The target was FlgN, a flagellar export chaperone from Candidatus Photodesmus katoptron. Its binding site lay mostly on helices, where nonpolar side chains mingled with polar and charged ones. All structures and binding effects described here were predicted by computation, not measured in a laboratory.

Target sequence: MLSDLLVYQLKNATQLAALLEKEKLAIANRNSSQIEFLAKEKIALIEQLKETDNHINSYPDISNIIKIKNFSKQIDKIYSIIRECKVLNLINGEVLERVRLSFSRLHSLIQEDNENGSIIYNSVGKKFTINTPGTDIKV

Starting design, a two-helix minibinder and the first running best: DEEEEEEELEEYIAKFFENNKPFFKALDILMKLYFDIKKELEEGDDEDEEEKKEELRELQSFIDFGQAALFAMLFNGAL

Predicted structure:
Amino acid sequence: MLSDLLVYQLKNATQLAALLEKEKLAIANRNSSQIEFLAKEKIALIEQLKETDNHINSYPDISNIIKIKNFSKQIDKIYSIIRECKVLNLINGEVLERVRLSFSRLHSLIQEDNENGSIIYNSVGKKFTINTPGTDIKV
Amino acid sequence: DEEEEEEELEEYIAKFFENNKPFFKALDILMKLYFDIKKELEEGDDEDEEEKKEELRELQSFIDFGQAALFAMLFNGAL
């Protein structure tokens, strides 16, 4: 039934929003295993959203049914949460971009350093400690 | 259309690797550094063994974070 599909899609969208908040925290904490786990879960949820969306859009007479107030309200709520997910994903993308830039700067510094391996190692160690995003917590 | 979606995914992945080439090269260099230090630790009968072990743990953690970030970046464009 269409109502079951809409309830399921609302659950999927809500779970994705929660996952994206967890991803942000995992990146900030440099929790490598959690970052990988959440990225895999994110793919699975996006596929579920896509599959459920296809079923909703293929529902008989859907173009008229979505004009019904109760269904329109459920659909609007689902889209609102999906818009929130896109914003959260953009924020996470910006955090990841800073990580990308840090590693790219590291590569440039290593390429400019023609000295021995111990000089390269010390430079990497110092840059890792100073330049790692979201890890400014001191013991 | 599954064939079109697969071709778009393959093109996205290829572009991702090209756009992040310096990141991949940095990881490759860090991994080589890791194995160089590990070899020094194994060949050395030296007094700085614990310092090198700590350096390996820190370097491994940094490499792991970089790999996880790349993985997350790959799928960030999926949404």

The first round put phenylalanine in place of the binder's Leu30, leucine in place of Phe62, tyrosine in place of Phe65 and serine in place of Gly66. On the target, Leu30 had touched Leu106; Phe62, Phe103, Leu106 and Phe128; and Gly66 had grazed Phe103. Phe65 had lain against target Arg30, Ile35 and Val99. Following these mutations, the modelled complex was far less stable. The new residues kept or extended their contacts, while binder Pro22 and Phe23 lost some, so added bulk may have shifted the first helix.

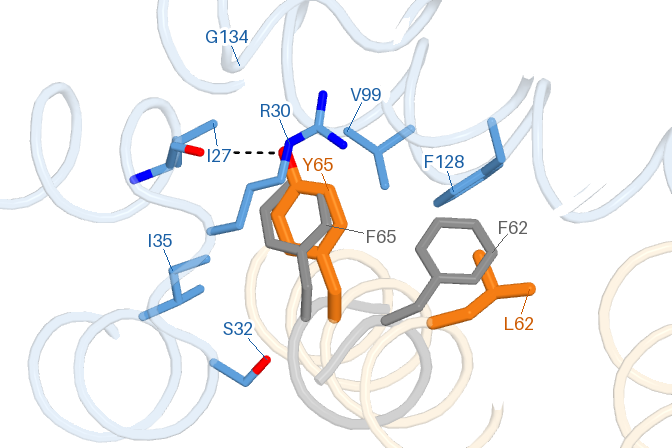
Tyrosine in place of Phe65 and leucine in place of Phe62 near target Ile35, Val99 and Phe128, with old side chains gray, new ones orange and target residues blue. Here and below, any dashes link polar atoms that lie close in one sampled model; the description keeps to bonds found in a majority of the models.

The next round put tyrosine in place of Phe23, leucine in place of Phe65, methionine in place of Ala69 and leucine in place of Asn76. Phe23 had touched target Val99, Arg100 and Phe103, Ala69 had brushed Leu96, and Asn76 had hydrogen-bonded to Asn89. The thing to know about this set was that it greatly weakened the predicted interaction. No reliable pose emerged. Leucine cannot make asparagine's side-chain hydrogen bonds, one possible cause among several.

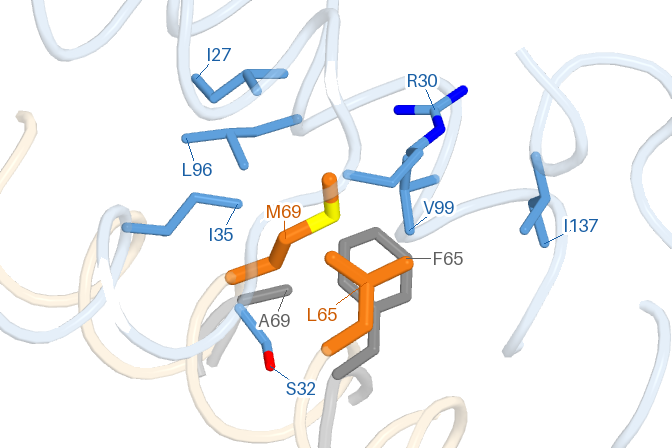
Leucine in place of Phe65 and methionine in place of Ala69, near target Ile35, Leu96 and Val99.

Consider aspartate in place of Glu55, which had hydrogen-bonded to target Tyr121. Predicted binding stayed about the same. The shorter side chain lost that bond, suggesting it contributed little.

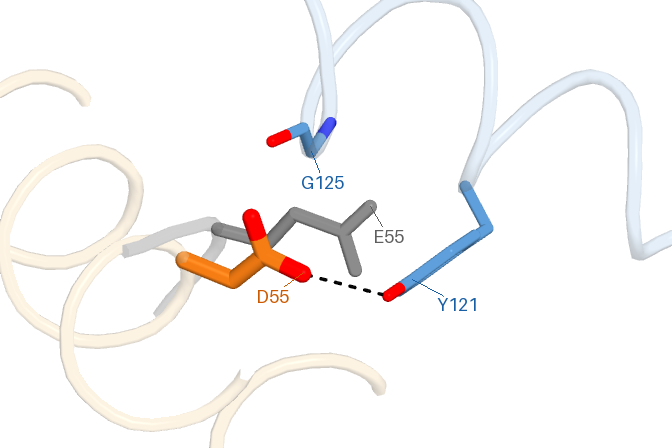
Aspartate in place of Glu55, near target Tyr121.

Next came phenylalanine in place of Ala26, methionine in place of Leu33 and valine in place of Ile37. Ala26 had touched target Phe103 and His107, Leu33 had touched Tyr121, and Ile37 had lacked a steady partner. Grafting these onto the running best loosened its predicted grip. The new ring also reached target Leu106 and Ile110, but binder Leu27 and Leu30 lost their contacts, as though it had propped the helix away.

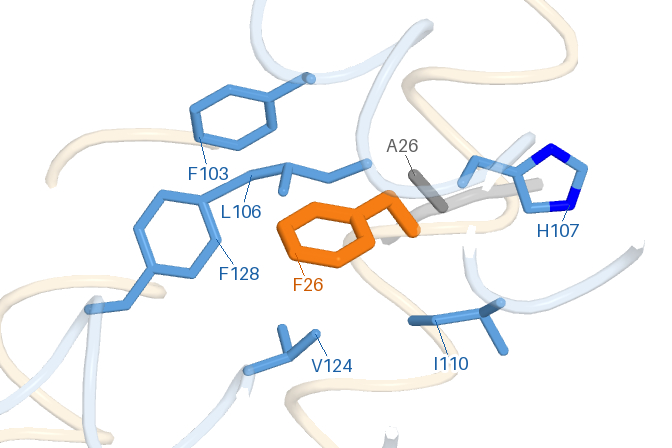
Phenylalanine in place of Ala26, near target Phe103, Leu106, His107 and Ile110.

Another round put tyrosine in place of Phe65, histidine in place of Phe71 and arginine in place of Leu79. Phe71 had rested on target Glu36, Ala39 and Lys40, and Leu79 in a pocket including Leu16, Ile46 and Cys85. Following these mutations, the computed complex was far less stable and its arrangement uncertain. Each added polarity where a nonpolar side chain had packed, a plausible cost.

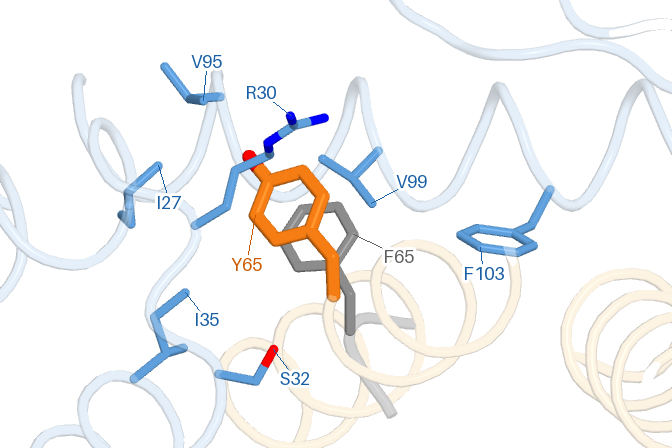
Tyrosine in place of Phe65, near target Arg30, Ile35 and Val99.

Alanine was then tried in place of Glu5, which had no lasting target contact. It left the predicted interaction essentially alone, presumably because alanine also stayed outside the interface.

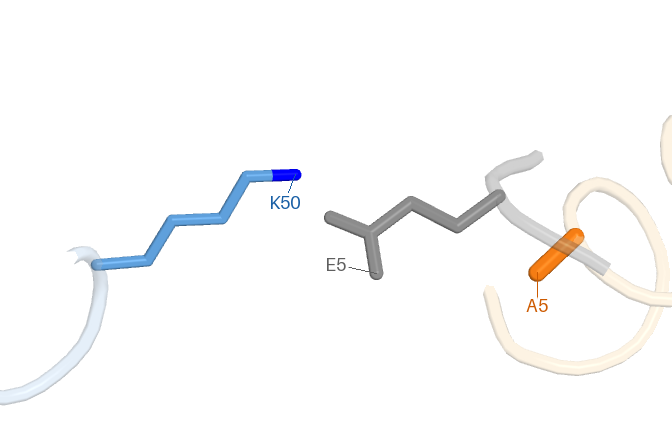
Alanine in place of Glu5, with target Lys50.

Consider lysine in place of Glu55, the partner of target Tyr121. Predicted binding hardly moved. Lysine found no steady partner, so neither the contact nor the negative charge seemed necessary.

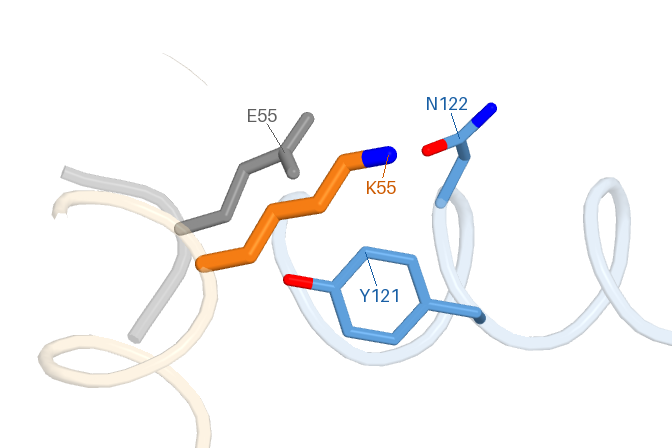
Lysine in place of Glu55, near target Tyr121 and Asn122.

Methionine was next put in place of Phe23, which had lain against target Val99, Arg100 and Phe103. Grafting it onto the running best improved the predicted grip, and it was carried forward. Met23 kept Arg100 and Phe103 but lost Val99. Its flexible chain may have fitted more comfortably than a rigid ring, although the contacts alone did not explain the gain.

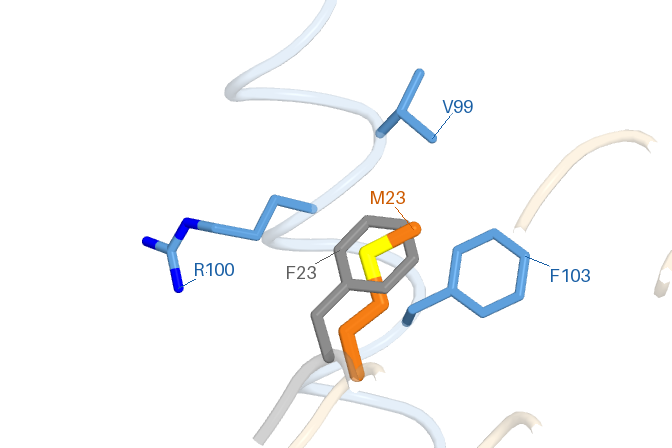
Methionine in place of Phe23, near target Val99, Arg100 and Phe103.

The following round put tryptophan in place of Glu58, phenylalanine in place of Leu59 and lysine in place of Phe65. Glu58 had been free of stable contacts, Leu59 had touched target Phe128, and Phe65 had covered Ile35 and Val99. With these mutations, the complex was predicted to be far less stable, with no dependable pose. A charge on that nonpolar patch was a likely liability, though the added rings could also have interfered.

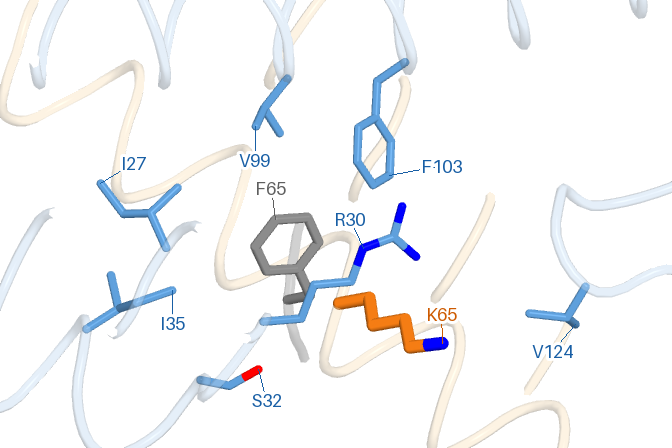
Lysine in place of Phe65, laid onto the earlier design's pose near target Arg30, Ile35 and Val99.

Then came serine in place of Asn19, glutamine in place of Glu55 and isoleucine in place of Leu79. Asn19 had grazed target Arg100, Glu55 by now had no steady partner, and Leu79 had occupied its pocket. The thing to know about this trio was that it left the predicted interaction about the same. Gln55 reached target Phe128, while Ile79 touched Lys42, Ile46 and Asn89, apparently an adequate nonpolar substitute.

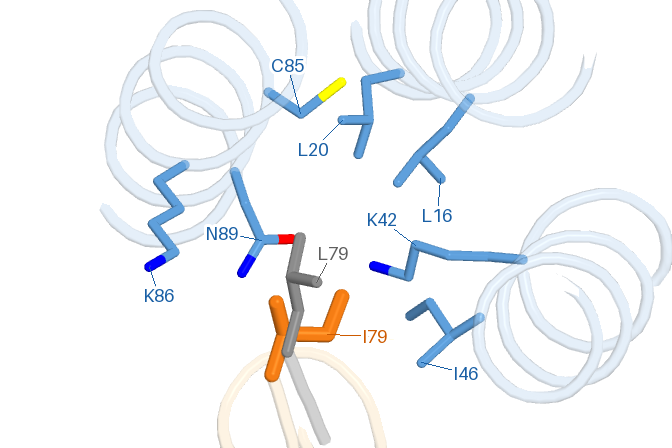
Isoleucine in place of Leu79, near target Lys42, Ile46 and Asn89.

Consider glutamate in place of Pro22, methionine in place of Ala78 and phenylalanine in place of Leu79. Pro22 had touched target Ser104, Ala78 had skimmed Ile43 and Ile46, and Leu79 had sat among Leu16, Ile46 and Cys85. Together they improved predicted binding and joined the running best. Glu22 hydrogen-bonded to target His107, and Phe79 kept the pocket contacts while its backbone hydrogen-bonded to Lys86. Either could have helped; Met78 made no steady contact.

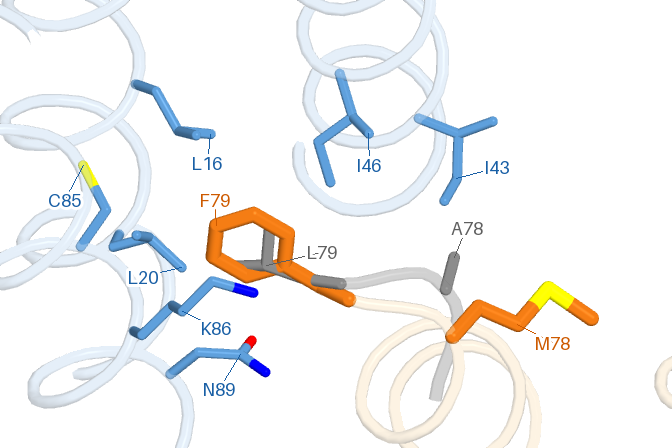
Phenylalanine in place of Leu79 and methionine in place of Ala78, near target Leu16, Ile46 and Lys86.

The next round put leucine in place of Lys25, leucine in place of Ala68 and arginine in place of Phe79. Lys25 had touched target His107, Ala68 had nestled against Ser32, Ile35 and Glu36, and Phe79 had held the pocket. Grafting these on greatly loosened the predicted grip, leaving the pose unresolved. Crowding at 68 or a buried charge at 79 could have been responsible.

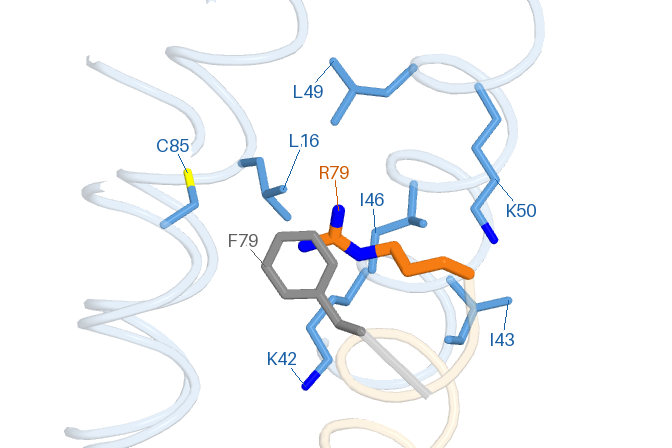
Arginine in place of Phe79, laid onto the earlier design's pose near target Leu16, Ile46 and Cys85.

Isoleucine was then put in place of Glu58, which had brushed target Gly125. Following this mutation, the modelled complex was about equally stable. Ile58 found no lasting partner, suggesting a peripheral position.

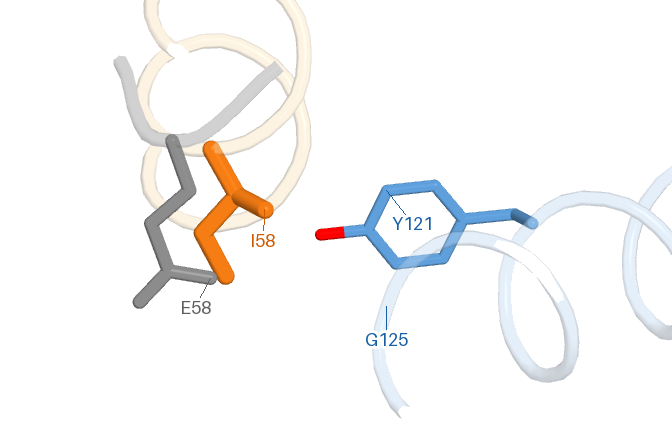
Isoleucine in place of Glu58, near target Tyr121 and Gly125.

Arginine was tried in place of Lys25, beside target His107. This left the predicted interaction much as it was. The similarly long, positive side chain kept that contact, and the loss of binder Glu22's hydrogen bond to His107 appeared to cost little.

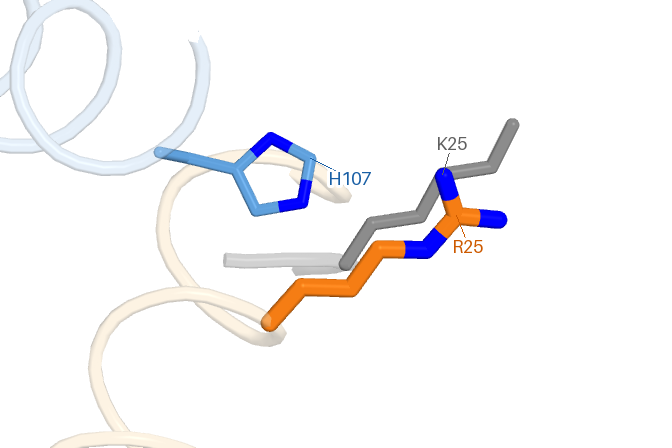
Arginine in place of Lys25, near target His107.

Consider glutamate in place of Lys25, isoleucine in place of Leu27 and proline in place of Lys52. Lys25 had touched target His107, Leu27 had touched Phe103, and Lys52 had no regular partner. Predicted binding was about unchanged, and the set was not kept. Ile27 retained Phe103, and Glu25 hydrogen-bonded to His107 while binder Glu22 switched to Ser104. Proline, which disrupts helices, might have masked a benefit.

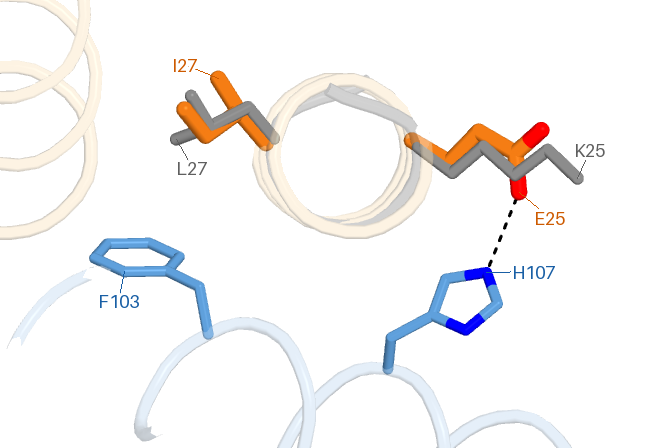
Glutamate in place of Lys25 and isoleucine in place of Leu27, near target Phe103 and His107.

Another round put lysine in place of Ala14, arginine in place of Asn19, glutamate in place of Lys25 and isoleucine in place of Phe62. Ala14 had lacked steady contacts; on the target, Asn19 had grazed Arg100, Lys25 had touched His107, and Phe62 had met Phe103, Leu106 and Phe128. Grafting these onto the running best improved its predicted grip, and all were kept. Glu25 and Glu22 again hydrogen-bonded to target His107 and Ser104, while the smaller Ile62 retained both phenylalanines. Lys14 and Arg19 gained no firm contacts, and no single mutation could be credited.

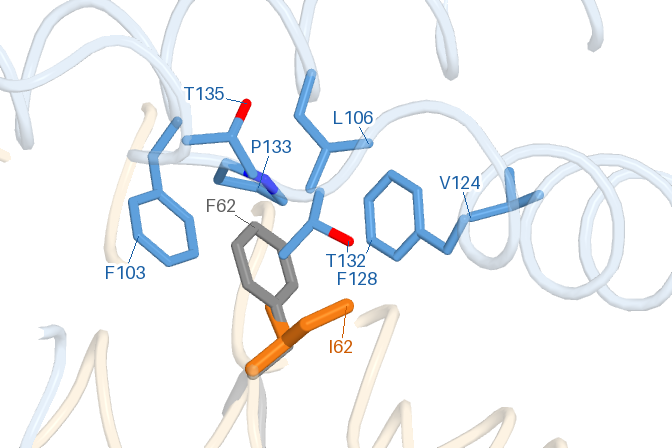
Isoleucine in place of Phe62, near target Phe103, Leu106 and Phe128.

That design was the overall best, predicted to bind far better than the start: DEEEEEEELEEYIKKFFERNKEMFEALDILMKLYFDIKKELEEGDDEDEEEKKEELRELQSIIDFGQAALFAMLFNGMF

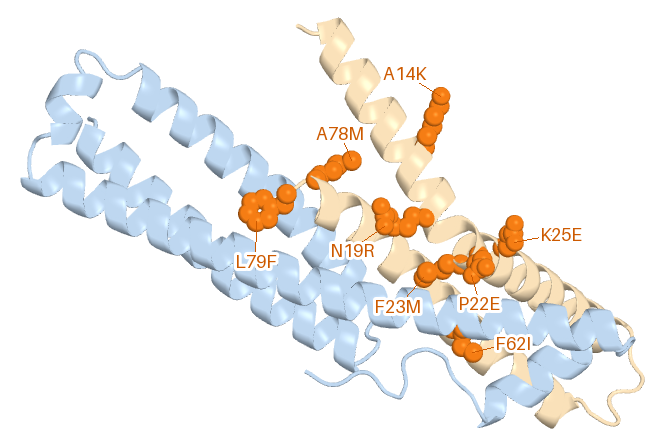
The final complex, with the target pale blue, the binder pale orange and side chains that differ from the start as orange spheres.

For this target, the predictions favored nonpolar side chains of moderate size around its Phe103 and Leu106: the binder's Met23, Leu27, Leu30 and Ile62, with Met23 the only gain traced to one mutation. Along the second helix and its tail, they favored Phe65 over target Ile35 and Val99, Phe71 over Ala39, Ala72 and Met73 on Leu96, and a nonpolar residue at 79 against Ile46. Polar contacts completed the modelled interface, with binder Glu22, Glu25 and Asn76 hydrogen-bonding to target Ser104, His107 and Asn89. Binder positions 5, 55 and 58 tolerated single substitutions. The predictions disfavored designs that replaced Phe65, placed arginine at 79 or enlarged Ala26 or Ala68, although each of those mutations was tested only alongside others.